A tyrosine in a loop of the target, the regulatory protein RecX from Oceanospirillaceae, lies beside a helix bearing valine, isoleucine, leucine and alanine. Together they offer a largely nonpolar site to a nanobody (VHH) binder. All structures and changes in binding described here are predicted, not measured.

Target sequence: MSRGMAMSDTVTDSELRVSAIGLLARREYSRAELQQKLLRKGSVEQVESVLDRLQNDGYQSDKRFAEVFIRNRISQGHGEIKIRYELRQKGITDDMVSAALQEADPDWFALALSVRERSFPGTPSSDPKTQVKQLRHLVGRGFSYEQARYALSASDIPDFDI

Starting nanobody: QVQLVETGGGLVQPGGSLKLSCAASGSTSSILLMGWYRQAPGKQRELVATMDRDGNAISEDSVKGRFTISRDNAKNTVYLQMNSLKPEDTAVYYCNAIAYFGGLRQYWGQGTQVTVSS

Folding the sequences together gives this model.
Amino acid sequence: MSRGMAMSDTVTDSELRVSAIGLLARREYSRAELQQKLLRKGSVEQVESVLDRLQNDGYQSDKRFAEVFIRNRISQGHGEIKIRYELRQKGITDDMVSAALQEADPDWFALALSVRERSFPGTPSSDPKTQVKQLRHLVGRGFSYEQARYALSASDIPDFDI
Amino acid sequence: QVQLVETGGGLVQPGGSLKLSCAASGSTSSILLMGWYRQAPGKQRELVATMDRDGNAISEDSVKGRFTISRDNAKNTVYLQMNSLKPEDTAVYYCNAIAYFGGLRQYWGQGTQVTVSS
């Protein structure tokens, strides 16, 4: 049996928890993101124990993190594909990403149109080179091909038969 | 809802001491952490020290050994004993509380000026 040195136990579990609560009070964190921050101070075993406690107390929530993240990205004009990718990079499970997006229930087609109108003001272009440029821009923001093509040809002005 | 009131700031010579006090009022039973931040002119606000109800604390390395945070839970008050003060400790010191009201929330005092100058 090897004797381990507790070289990484310079901080107590309670001190890690105090530090984590300070971080969480400023904004939401995913478990994975908060783990990376706490591992700079504590051992893997200490950090996992603190994270479990923070989740049980409701102070940290991947679900709440995803909800806030999605709202912020939508307000910035990001599409569904990019948002899903970014959430996976934050350690959010695919099932949770899908549930959070379903709960948010954004109108991706309307959002894509709004982004197109802000980025390329005016009436929809009939020029193929312009259409390709605008399509590439919208797809680069994370909209699906169908959403981007809708945005290239649609107008936000209601069609009234007056 | 939590309100914080700081006292104890002032002008002091290098090597001197001050004791800051912060009293919390309102829905104080939900407070998890109380402590101190400081902001020097032209700099970002930074943590000095913070403490939970059980006395577990963290502090910035530059103040360890010189500053001591303490807490009186019955009075909902946190103190900062500042010894061996240096000109670089000159800042506005803000009381901070973190409370849980279905989510974590921060509360700030108005700040108290500490000036270390000969």

Numbering runs sequentially along each chain, without an antibody scheme. Each design changes one binder residue and is compared with the parent sequence, meaning the best so far.

Does Ile98His improve or worsen binding to the target?

Prediction: It worsens it greatly. In CDR3, Ile98 rests on the target's Ile21 and Ala25, whereas the histidine design has no reliable placement. A polar ring probably suits this greasy patch poorly.

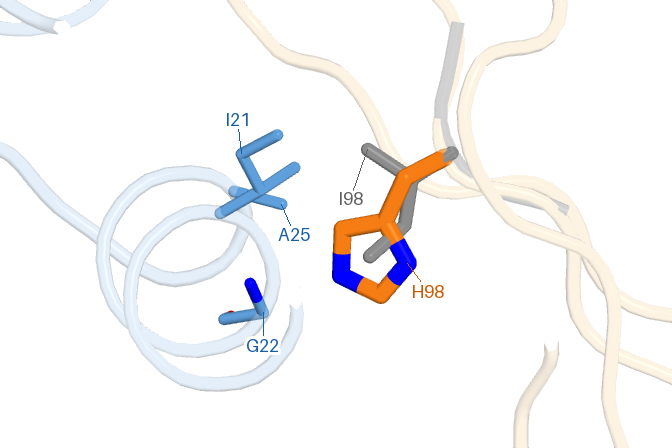
Ile98His overlaid on the parent pose near target Ile21, Gly22 and Ala25, with the old side chain gray, the new one orange and target residues blue. Each close-up shows one of several predicted models, with close polar atoms joined by dashes; some don't hold up in repeat predictions, and the text doesn't count them.

Is the Asp52Val design expected to bind more strongly?

Prediction: No, it appears to bind far more weakly. Asp52 in CDR2 lies against the target's Val18. Valine might seem a natural partner, yet no convincing complex forms, and the contacts do not explain why.

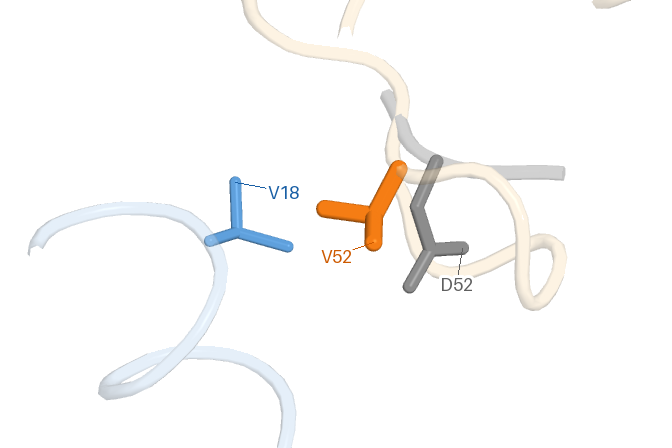
Asp52Val overlaid on the parent pose beside target Val18.

Before Leu32Tyr goes on an order sheet, does it hurt binding?

Prediction: Yes, binding suffers badly. Leu32 in CDR1 touches the target's Ile21 and Tyr59. With tyrosine the binder's position becomes uncertain, perhaps because the longer, rigid side chain cannot fit.

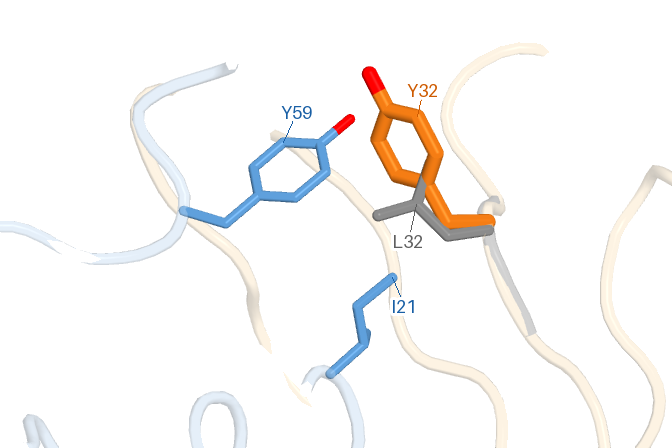
Leu32Tyr overlaid on the parent pose near target Ile21 and Tyr59.

Does Tyr100Asn leave binding intact?

Prediction: Yes, essentially untouched. Both residues at this CDR3 position meet the target's Tyr59, although the binder's Leu32 loses contact with target Ile21. The ring seems dispensable in this parent sequence, which stays unchanged.

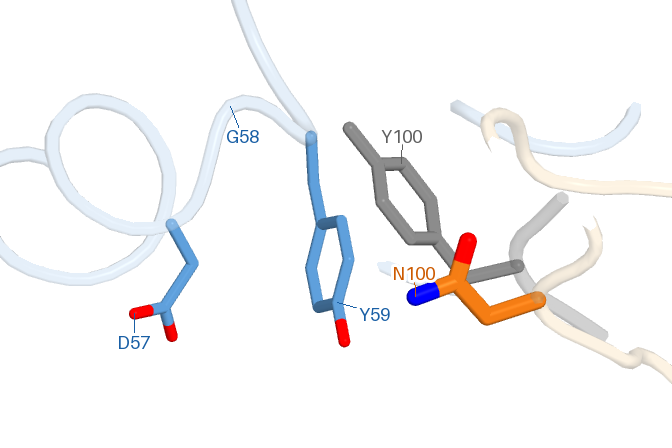
Tyr100Asn near target Asp57, Gly58 and Tyr59.

Does the nanobody bind better with Leu33Met?

Prediction: No, about the same. Methionine keeps this CDR1 residue's contacts with the target's Val18 and Ile21, plausibly because it is flexible, nonpolar and close to leucine in size. Leucine is retained.

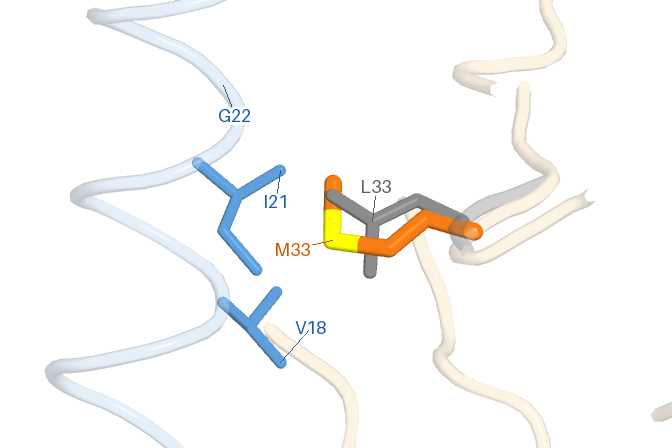
Leu33Met near target Val18, Ile21 and Gly22.

Is the effect of Leu33Phe on affinity enhancing, neutral or detrimental?

Prediction: Strongly detrimental. Leucine's fit against the target's Val18 and Ile21 gives way to an uncertain pose. Since methionine is tolerated, the likely problem is the ring's bulk and stiffness.

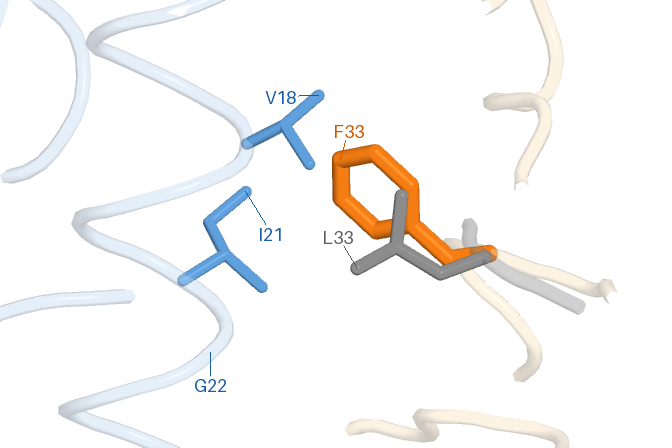
Leu33Phe near target Val18, Ile21 and Gly22.

Does Ile58Trp strengthen or weaken binding?

Prediction: It weakens it sharply. Ile58 in CDR2 nestles against the target's Glu15, Val18 and Ser19, while the tryptophan design finds no dependable binding mode. The large indole may hold the binder away from the helix.

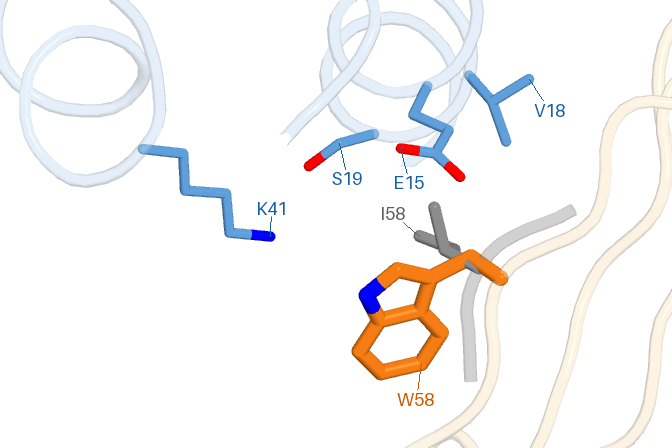
Ile58Trp overlaid on the parent pose near target Glu15, Val18, Ser19 and Lys41.

Is Asn56Ser expected to give tighter binding?

Prediction: No, binding appears much weaker. Asn56 in CDR2 touches the target's Ser14, and with serine the complex cannot be placed with confidence. That modest contact does not account for so large a loss.

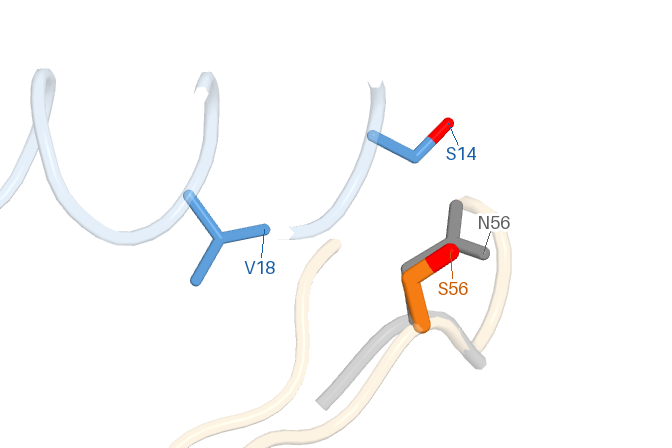
Asn56Ser overlaid on the parent pose near target Ser14 and Val18.

Before ordering Gln106Asn, should we expect it to hurt binding?

Prediction: No, it helps. Gln106 in CDR3 simply rests against the target's Ala25, whereas asparagine hydrogen-bonds to that residue's backbone. Shortening the side chain by one carbon seems to position the amide better, even though the binder's Leu32 slips off target Ile21. The change joins the parent sequence.

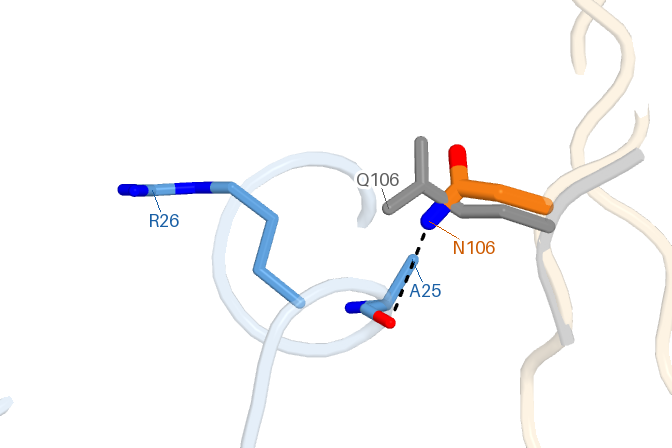
Gln106Asn near target Ala25 and Arg26.

Does binding survive Asp52Arg?

Prediction: No, it is severely impaired. Aspartate sits against the target's Val18, but arginine leaves no credible pose. Valine also fares badly here, so charge reversal alone is an incomplete explanation. Aspartate's particular shape and polarity may help organize CDR2.

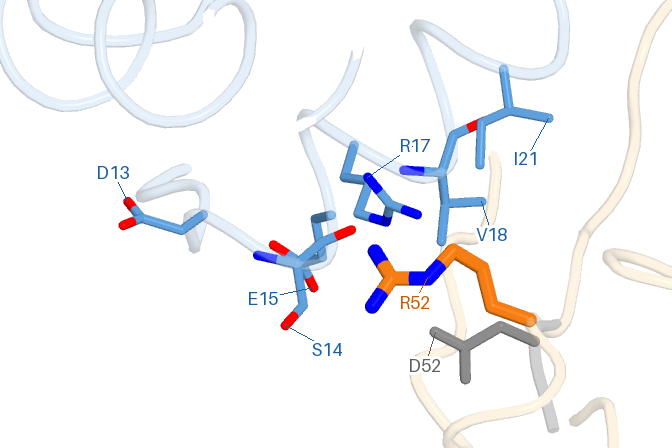
Asp52Arg overlaid on the parent pose near target Ser14, Glu15, Arg17 and Val18.

Does the nanobody bind better with Leu33Pro?

Prediction: No, far worse. Leucine reaches the target's Val18 and Ile21, while the proline design has no settled placement. Proline lacks the reach of leucine or methionine and may also distort the binder's backbone.

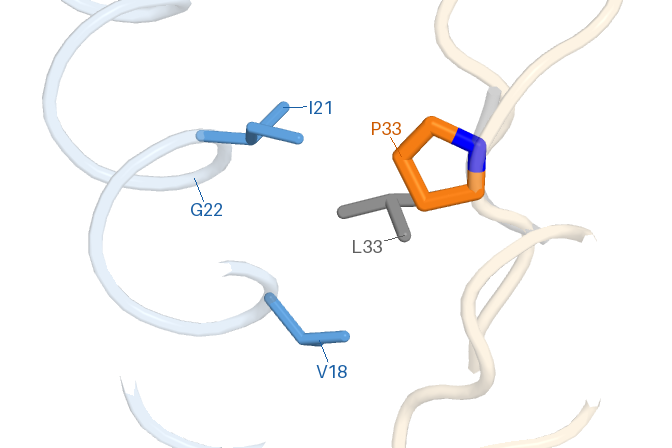
Leu33Pro overlaid on the parent pose near target Val18, Ile21 and Gly22.

How does Gly103Arg affect affinity: is it enhancing, neutral or detrimental?

Prediction: Enhancing. Gly103 in CDR3 has no consistent target contact, and arginine only grazes the target's Glu28 and Arg64. Meanwhile, the binder's Tyr100 gains contact with target Gly58. The benefit may come from a reshaped loop or a loose attraction to Glu28. This change is carried forward alongside Gln106Asn.

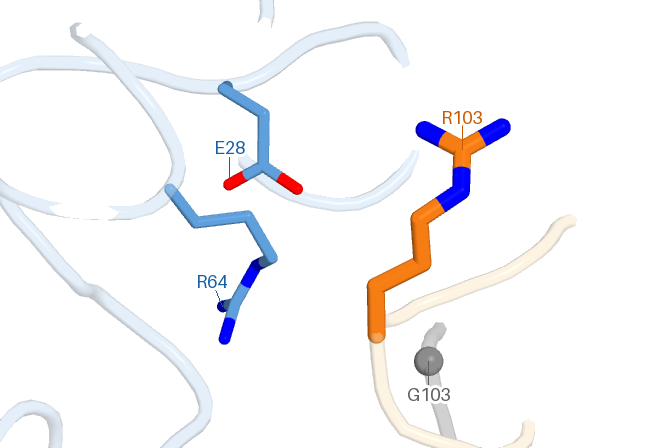
Gly103Arg near target Glu28 and Arg64.

Does Leu33Glu improve or worsen binding?

Prediction: It worsens it greatly. In place of leucine's contacts with the target's Val18 and Ile21, glutamate forms a salt bridge with target Arg136 and packs against and hydrogen-bonds to target Tyr145. These contacts belong to a different pose, suggesting that the original nonpolar patch disfavors a buried charge. Attractive individual contacts need not make a better complex.

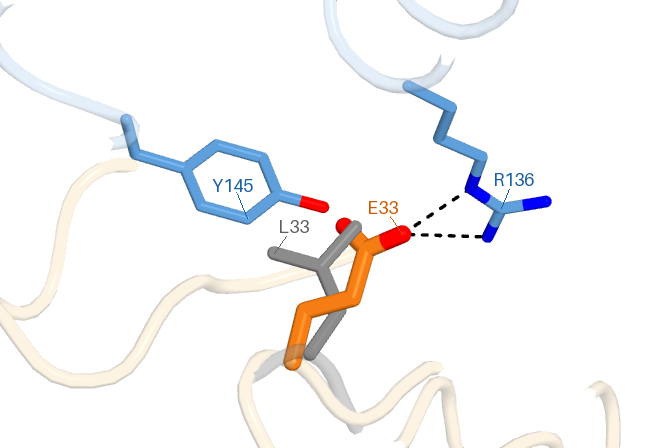
Leu33Glu near target Arg136 and Tyr145, with the parent binder overlaid on the new pose.

Is the Tyr100Thr design expected to bind more strongly?

Prediction: No, it appears to bind more weakly. In the current parent sequence, Tyr100 lies against the target's Gly58 and Tyr59 and hydrogen-bonds to the Gly58 backbone. Threonine keeps only the Tyr59 contact, and the binder's Arg103 comes close to the like-charged target Arg64. Asparagine was tolerated here before the Gly58 contacts arose, so tyrosine's value may depend on the surrounding loop.

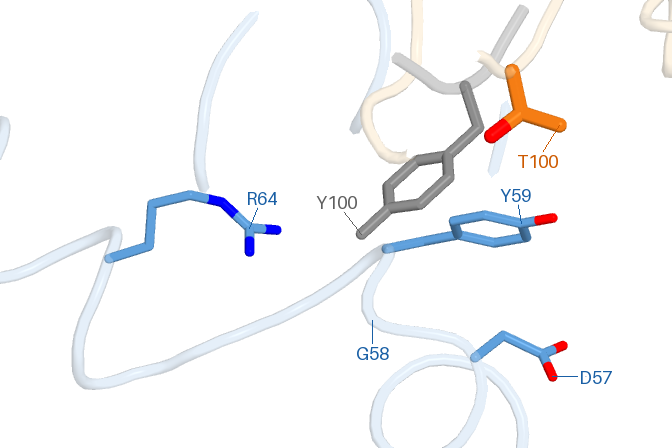
Tyr100Thr near target Asp57, Gly58, Tyr59 and Arg64.

Before Asn56Ala is ordered, does it harm binding?

Prediction: No, it is essentially neutral. Alanine touches the target's Ser14 just as asparagine does, so the amide seems unnecessary. Small size alone therefore does not explain the serine result, although that change was made in an earlier parent sequence. Asparagine stays.

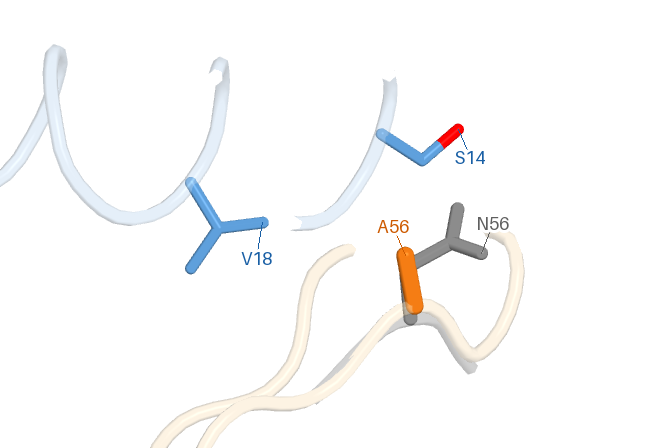
Asn56Ala near target Ser14 and Val18.

The best design overall is Gly103Arg/Gln106Asn, with a confidently modelled interface and far better predicted binding than the starting nanobody.

Its sequence: QVQLVETGGGLVQPGGSLKLSCAASGSTSSILLMGWYRQAPGKQRELVATMDRDGNAISEDSVKGRFTISRDNAKNTVYLQMNSLKPEDTAVYYCNAIAYFGRLRNYWGQGTQVTVSS

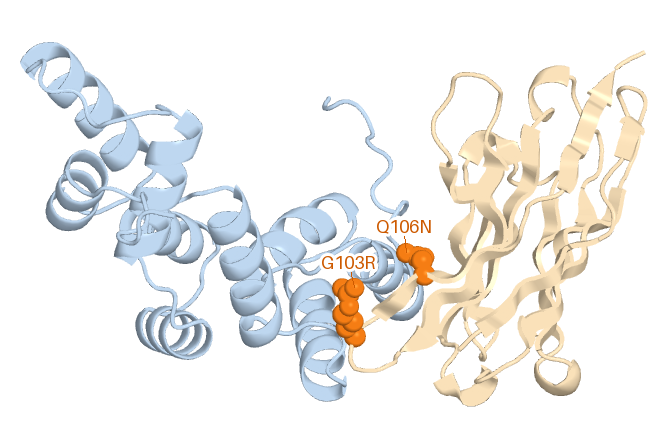
The whole final complex, with the target pale blue, the binder pale orange and the side chains that differ from the start as orange spheres.

For this target, the predictions favor medium-sized nonpolar side chains along the helix that carries its Val18, Ile21 and Ala25. The binder supplies Leu32, Leu33, Ile58 and Ile98, with methionine an acceptable alternative at 33. Its Leu104, never varied, spans the target's Ile21, Leu24, Ala25 and Tyr59. Around this core, the favored binder residues are Asn106 and Tyr100, which hydrogen-bond to the backbone of target Ala25 and Gly58 respectively, along with Arg103 at the rim, Asp52, and asparagine or alanine at 56.

The predictions argue against aromatic rings at binder positions 32, 33 and 58, histidine at 98, and proline or glutamate at 33. They also disfavor valine or arginine at 52, serine at 56 and threonine at 100. The modelled gains come from adjusting CDR3 at the edge of the site while leaving the nonpolar core intact.